# Fitting a helical minibinder to a DUF177 protein

The target is a DUF177 domain-containing protein from Verrucomicrobiota: MNPFHIDLRHLPGDGKQLQGTELASFFALPETDTARAESPLTYDLQVIRDDENLVITGSVEAEFSLECGRCLERYRQRVDIPDYVTEVPIEKEGIIDLTDAIREDILLTLPNFPRCEDGNVDPRDCPAEGRFDATESPLAPETPGTGKGVWSALDNLKN

The starting binder has 70 residues: NEEIRELIEELIRIIEEMIRELREILREMFRSRSGAERHRLFRRFLLVNQQYMRRIPRAIAKIEIAIAAQ

The predicted pose of the binder on its target:
């Protein structure tokens, strides 16, 4: 069954231990996302009720692959949170599902703009490092067109 | 060329999809009746936004590569 379904009626006062693995599909990454879950979720958690919240503490670990936004080559990124802490509000007595909270906490650690430098499993240099001839000074937020690029291609389509 | 045109059209489709999805989440947040529900919707907004922040640069990079190859 779902290990993250917590029945408050049967939750011991000193908490409940959740320990195990879930298939990589736990992360429910959409097909359109370039991030992929490459390992199961491994977890070792304690769940305790604190007033109107469930407090979850412990460790979570999973490995992902992402696509570098510069070179389009894939790299591996391990998410390892040995001091994981989260709280989930208790809105109704009964069963509370922790799945979304845990999934989201892990996925939100992934970068918005992935680069090879974010890789921490068998790390490698970015093959695109230094290949693009662009003016990328922090003091030049706007680059005059080089005659190439996405914006020039868009202008050509207007014709 | 035809390849570049198709890649640009794909980028436009991704951006239109992003706008549609993020607007719907915002609409749900405005209609929500509790702070907890709004918080859950905000986290979903962040995840969906993160996914597009990965998809759009990829689509742009594909166009740049195709232009450089012509």
């Amino acid at each position: 069954m779902n290990p993250f379904h917590i029945d408050l009626r049967h939750l011991p006062g000193d908490g409940k231990q959740l320990q195990g693995t879930e298939l990589a599909s736990f992360f429910a990454l959409p097909e359109t996302d370039t991030a992929r879950a490459e390992s199961p979720l491994t977890y070792d958690l304690q769940v305790i009720r604190d007033d109107e919240n469930l407090v979850i503490t412990g460790s979570v670990e999973a490995e992902f692959s992402l696509e570098c936004g510069r070179c389009l080559e894939r790299y591996r990124q391990r998410v390892d949170i040995p001091d994981y802490v989260t709280e989930v509000p208790i809105e109704k007595e009964g069963i509370i599902d922790l799945t979304d909270a845990i999934r989201e906490d892990i996925l939100l650690t992934l970068p918005n703009f992935p680069r090879c430098e974010d890789g921490n499993v068998d790390p490698r240099d970015c093959p695109a490092e230094g290949r693009f001839d662009a003016t990328e000074s922090p003091l030049a937020p706007e680059t005059p067109g080089t005659g190439k690029g996405v914006w020039s291609a868009l202008d050509n389509l207007k014709n | 060329n035809e390849e570049i045109r198709e890649l640009i059209e794909e980028l436009i489709r991704i951006i239109e999809e992003m706008i549609r999805e993020l607007r719907e989440i915002l609409r749900e947040m405005f209609r929500s009746r509790s702070g907890a529900e709004r918080h859950r919707l905000f986290r979903r907004f962040l995840l969906v936004n993160q996914q597009y922040m990965r998809r759009i640069p990829r689509a742009i990079a594909k166009i740049e590569i195709a232009i450089a190859a012509q």

All structures and changes in binding described here are computed, not measured in the lab.

## The site

The binder meets the target mainly through helix 2. Near one end, binder R40 and R43 face target E91, E104 and D105, while binder L47 rests against target E104, L107 and L108. In the middle, binder Q50 to R55 meet the target loops around D33 and N112. Farther along, binder R58 pairs with target E67. From helix 1, binder I8 touches target L157.

Each mutant is built on, and compared with, the current lead: the best design so far, initially the starting sequence.

## The face of helix 2

For the R43→I mutant, the interface is predicted to bind far worse. Binder R43 forms salt bridges with target E104 and D105 and a hydrogen bond to the backbone of target A101. Isoleucine lies against target E104 and L108 but cannot make these polar links, and the bridge from binder R40 to target E91 also disappears. Hydrophobic contact seems a poor substitute for charge at this acidic patch, and R43 stays.

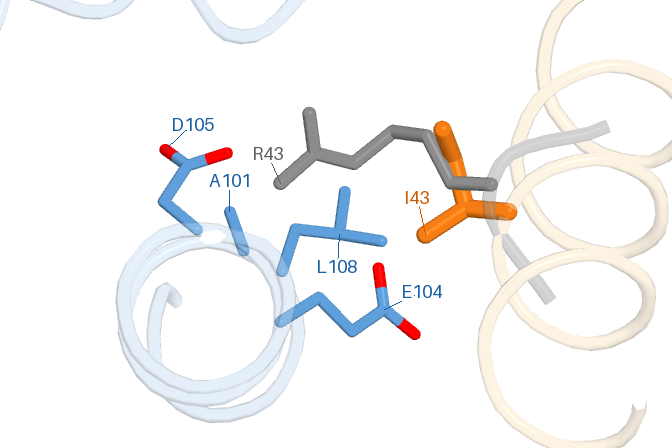
R43→I beside target A101, E104, D105 and L108, with the old side chain gray, the new one orange and target residues blue. Each close-up shows one of several predicted models, with close polar atoms joined by dashes; a bond that most other predictions lack is treated as absent in the text.

With L47→Y/M53→N/R55→Q, the binder is expected to engage the target much less readily. Binder Y47 keeps target L107 but loses E104 and L108, while binder N53 and Q55 still touch target N112 and T32, respectively. The bulky ring may fit poorly where leucine sat, although the other replacements, one of which removes a charge, could share the blame. None is kept.

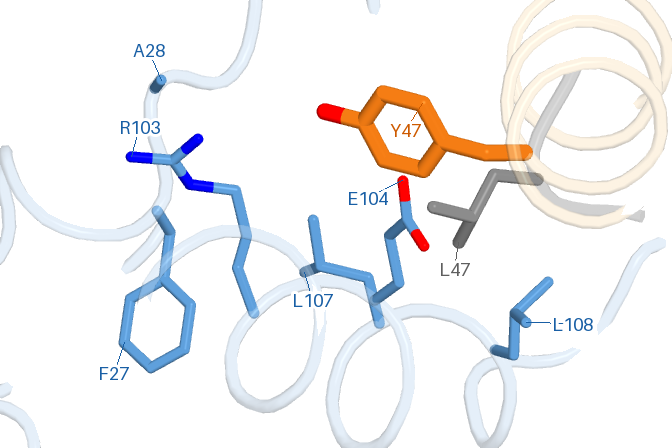
L47→Y among target E104, L107, L108 and their neighbors.

The computed verdict on S34→K/R54→V is strongly detrimental. Binder S34, in a loop, only grazes target E91. Binder R54, however, forms a salt bridge with target D33, lies against A35 and P114, and donates a hydrogen bond to the P111 backbone. Valine has neither that reach nor that chemistry, making it the likelier culprit, but the mutant cannot be placed reliably on the target, so its contacts are unknown. The current lead stands.

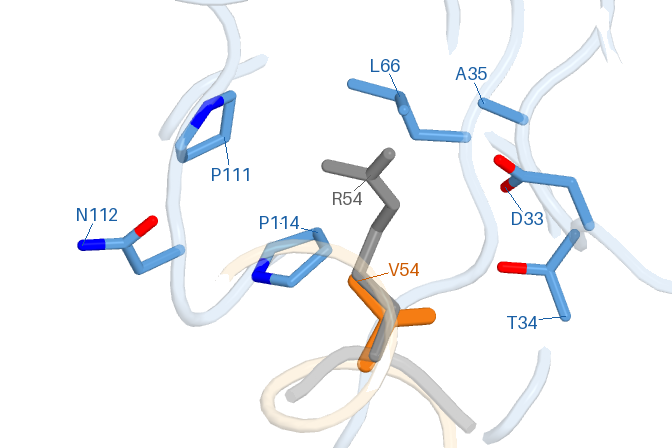
R54→V with target D33, A35, P111 and P114.

For Q50→Y/R55→S/R58→A, the modelled interface binds worse. Binder Y50 touches target L108 and N112 but gives up glutamine's hydrogen bonds to the backbone of target L107 and L110. The shortened binder residues 55 and 58 scarcely reach the target, the salt bridge to target E67 is gone, and the binder shifts position. These effects cannot be separated, and the mutant is dropped.

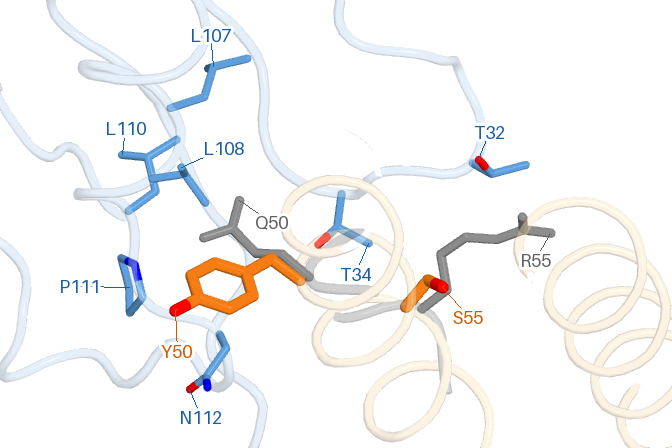
Q50→Y/R55→S near target T32, T34, L107, L110 and N112.

## The target's N112 loop and the flanking helices

Carrying M53→L/I63→V, the binder is predicted to bind about as before. Binder L53 keeps target N112 and adds F113, and binder V63 reaches target V150, where isoleucine has no lasting contact. Extra hydrophobic contacts do not automatically improve a design, and neither replacement is retained.

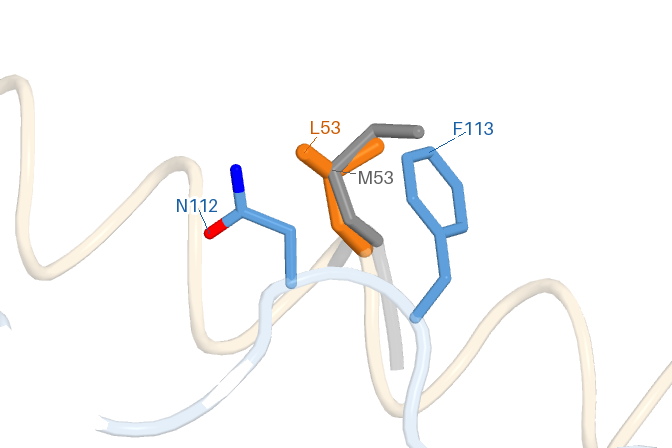
M53→L next to target N112 and F113.

The I8→V/A36→M/L47→I mutant is computed to be inconsequential. Binder V8 adds target A153 and L154, binder M36 adds target P89, and binder I47 keeps all of leucine's partners. Meanwhile, binder R40 loses its bridge to target E91, and binder Q50 leaves target N112. Gains and losses may cancel, and position 47 appears to tolerate another aliphatic side chain. The starting design remains the current lead.

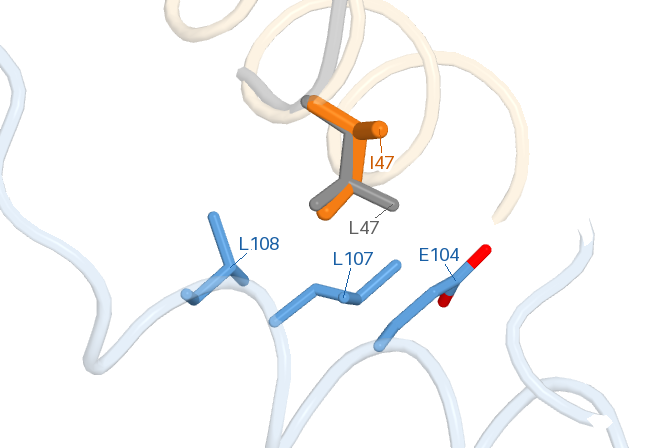
L47→I against target E104, L107 and L108.

For Q50→N/I60→T, the interface is predicted to bind better, and this mutant becomes the current lead. Binder N50, a methylene shorter than glutamine, loses the backbone hydrogen bonds but stays against target N112. Binder T60 meets target V150, which isoleucine does not steadily reach. Elsewhere, binder R54 gains target N112 and binder P57 gains target G69, while binder R58 lies less closely against target E67. Smaller side chains may let the helix settle differently, but neither replacement can be credited alone.

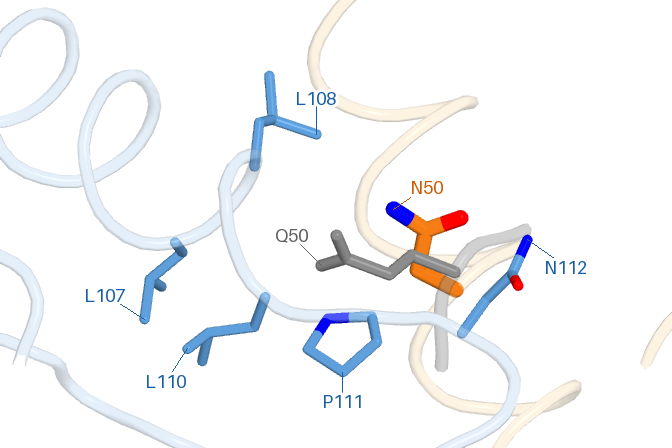
Q50→N beside target L107, L108, L110, P111 and N112.

With E64→R/I67→M, the binder is expected to attach about as readily as before. Near the end of helix 2, binder residue 64 trades glancing contacts with target F132 and V150 for equally faint ones with G69 and R70. Binder residue 67 loses its light touch on target K148, G149 and A153. Both positions seem too peripheral to matter much, and the replacements are set aside.

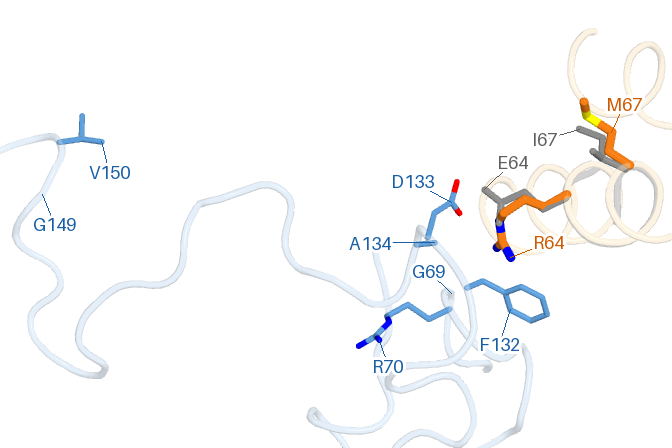
E64→R/I67→M near target G69, R70, F132, G149 and V150.

The modelled verdict on M53→Q is neutral. Glutamine lies against target N112 as methionine does, and a hydrogen bond appears between the backbones of binder R54 and target N112. Position 53 apparently need not be hydrophobic, but the current lead is unchanged.

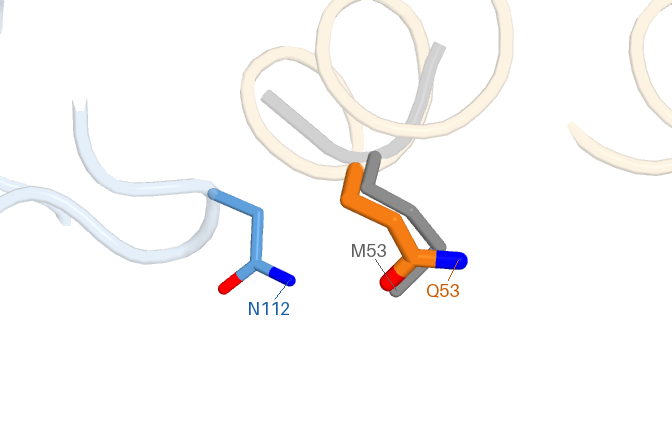
M53→Q alongside target N112.

## Opposite target D33 and E67

For L46→R/R58→K, the interface is predicted to bind much the same. Binder R46 rests on target L108, which leucine only brushes, and binder K58 preserves the salt bridge to target E67, although the binder shifts. Lysine seems an adequate stand-in for arginine here, but neither replacement is carried forward.

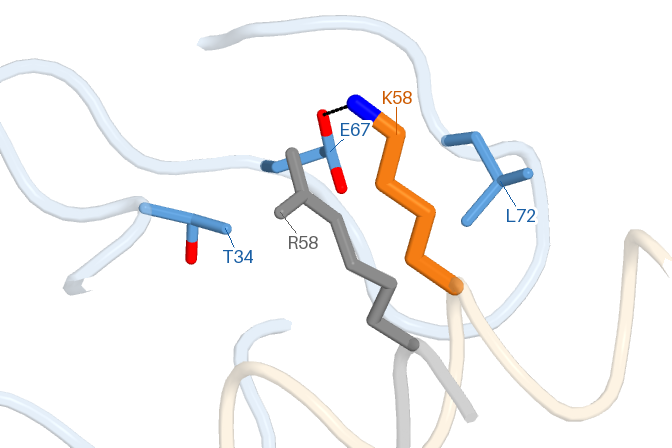
R58→K facing target T34, E67 and L72.

Given R54→I/R55→Q, the binder is expected to bind far less readily, and the mutant is discarded. No reliable placement on the target emerges. In the current lead, binder R55 touches only target T32, whereas binder R54 spans the target's D33 and N112 loops. Both mutants with a short, branched hydrophobic residue at 54 fare very badly, which points to a need for arginine, although neither changes it alone.

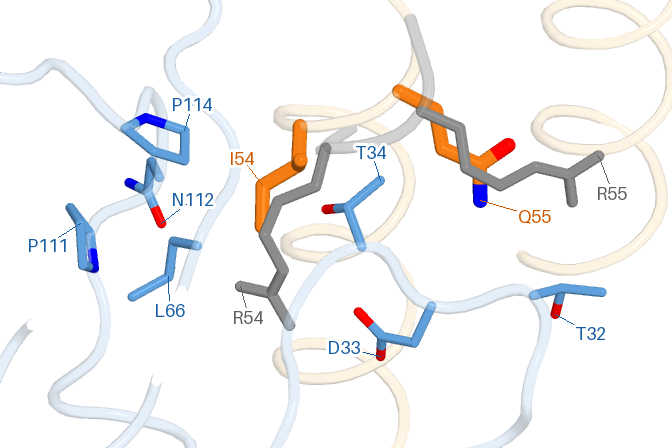
R54→I/R55→Q with target T32, D33, P111, N112 and P114.

The R58→S replacement is computed to be beneficial and enters the current lead. Serine exchanges the salt bridge to target E67 for a hydrogen bond, while binder L47 loses contact with target E104. A small polar group evidently can partner this glutamate, but the contacts do not explain why the design improves.

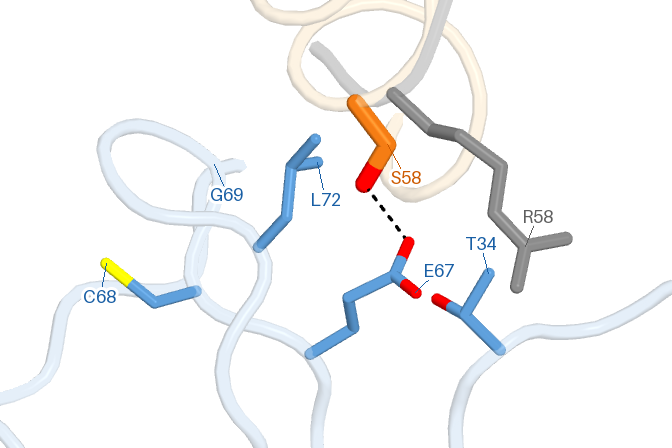
R58→S near target T34, E67, G69 and L72.

## Between target N112 and E67

For R23→E/M53→Q, the modelled interface binds essentially no differently. Binder residue 23, on helix 1, has no lasting target contact with either charge, and binder Q53 stays against target N112. Binder N50 now forms hydrogen bonds to target N112 and the L110 backbone in place of simple packing. These bonds bring no evident advantage, and the mutant is not kept.

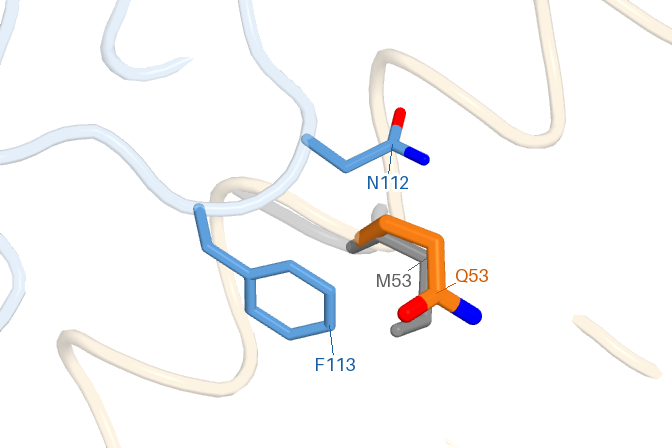
M53→Q beside target N112 and F113.

With F45→Y/M53→Q/P57→A, the binder is predicted to bind more readily, and all three replacements join the current lead. Binder residue 45 makes no steady contact before or after, binder Q53 keeps target N112, and binder A57 keeps target F113 while losing G69. Binder L46 gains target L108, binder R54 loses its packing against target N112, and binder N50 makes the same hydrogen bonds as in the previous mutant. Since M53→Q has twice left the outcome unchanged, the other replacements or the combination probably matter. Proline lacks the backbone NH that a helix uses for hydrogen bonding, so alanine may regularize helix 2, though no mutant isolates this effect.

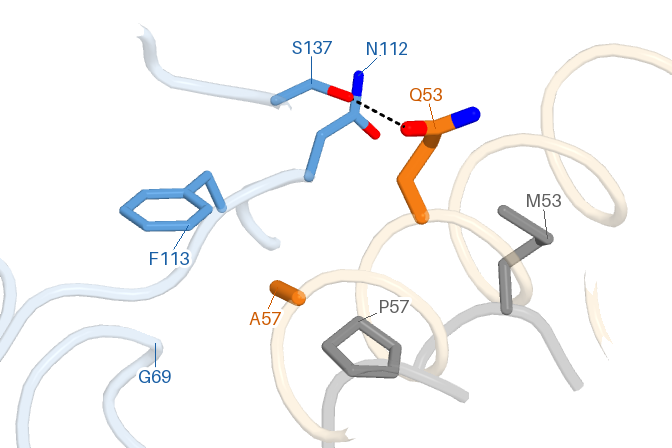
P57→A/M53→Q with target G69, N112 and F113.

The computed effect of the reversal S58→R is negligible, so serine stays. Arginine restores the salt bridge to target E67 and lies against T34 and L72, but it also approaches the positively charged target R74, and binder L46 loses target L108. These changes may offset each other. Serine's earlier advantage seems to depend on the surrounding sequence.

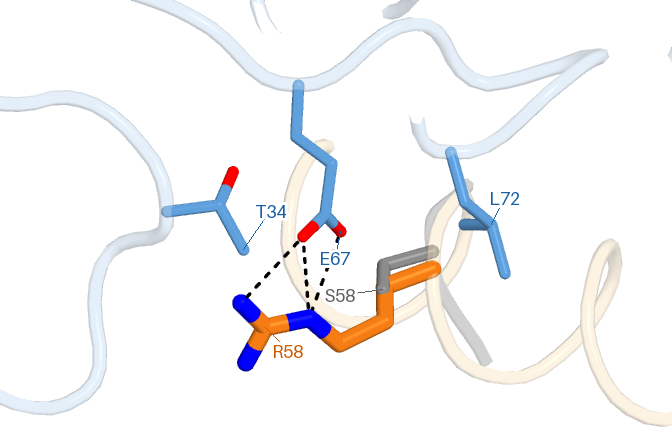
S58→R opposite target T34, E67 and L72.

For N50→Q, another reversal, the interface is predicted to bind about equally well, and asparagine stays. Glutamine bonds to the backbone of target L107 and L110, whereas asparagine bonds to target N112 and the L110 backbone. Binder L46 again loses target L108. Either amide serves, hinting that the earlier gain from Q50→N/I60→T owes something to threonine, although the background now differs.

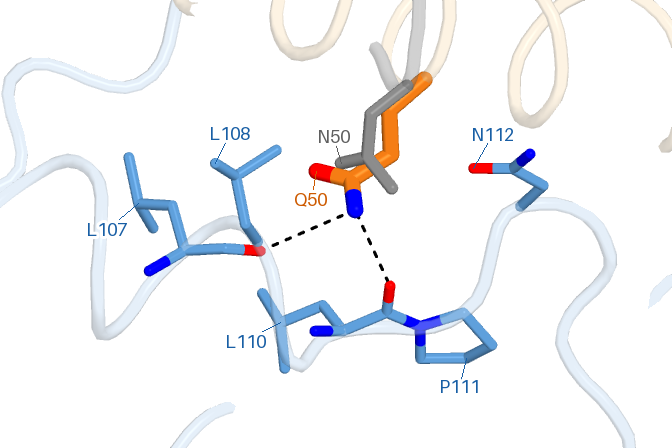
N50→Q among target L107, L108, L110, P111 and N112.

## The whole interface

The best design overall carries F45→Y/Q50→N/M53→Q/P57→A/R58→S/I60→T. Its interface is modelled with confidence, and it is predicted to bind far better than the starting design.

Its sequence is: NEEIRELIEELIRIIEEMIRELREILREMFRSRSGAERHRLFRRYLLVNNQYQRRIASATAKIEIAIAAQ

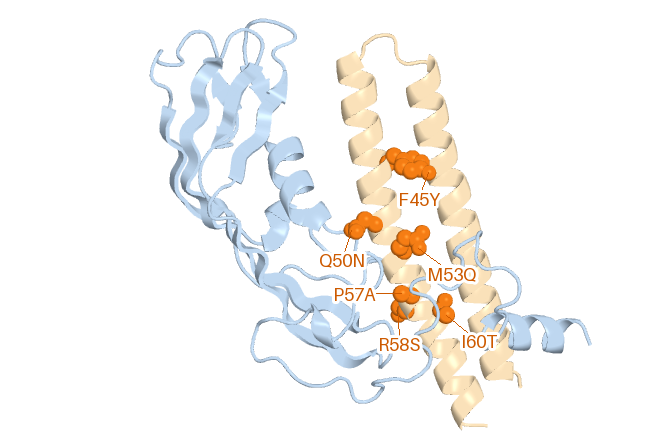
The final complex, with the target pale blue, the binder pale orange and side chains that differ from the start as orange spheres.

The predictions favor a helix anchored by arginine at binder position 43, facing target E104 and D105, and probably by another at 54, linking target D33 to the P111 backbone. Between them, they favor leucine or isoleucine at binder 47 against target L107 and L108, and an amide at binder 50 that can reach the target backbone. Binder 58 does well with serine, arginine or lysine as a partner for target E67, while binder 53 accepts methionine, leucine or glutamine. Alanine at 57 and threonine at 60 belong to favorable combinations, though their individual contributions are unresolved.

The predictions argue most strongly against trading either anchoring arginine for a short hydrophobic side chain. They also caution against tyrosine at 47 or 50 and alanine at 58, each seen only alongside other replacements. Added contacts at the edges bring little predicted benefit by themselves, so the priority is to preserve the charge pairs and backbone hydrogen bonds along helix 2.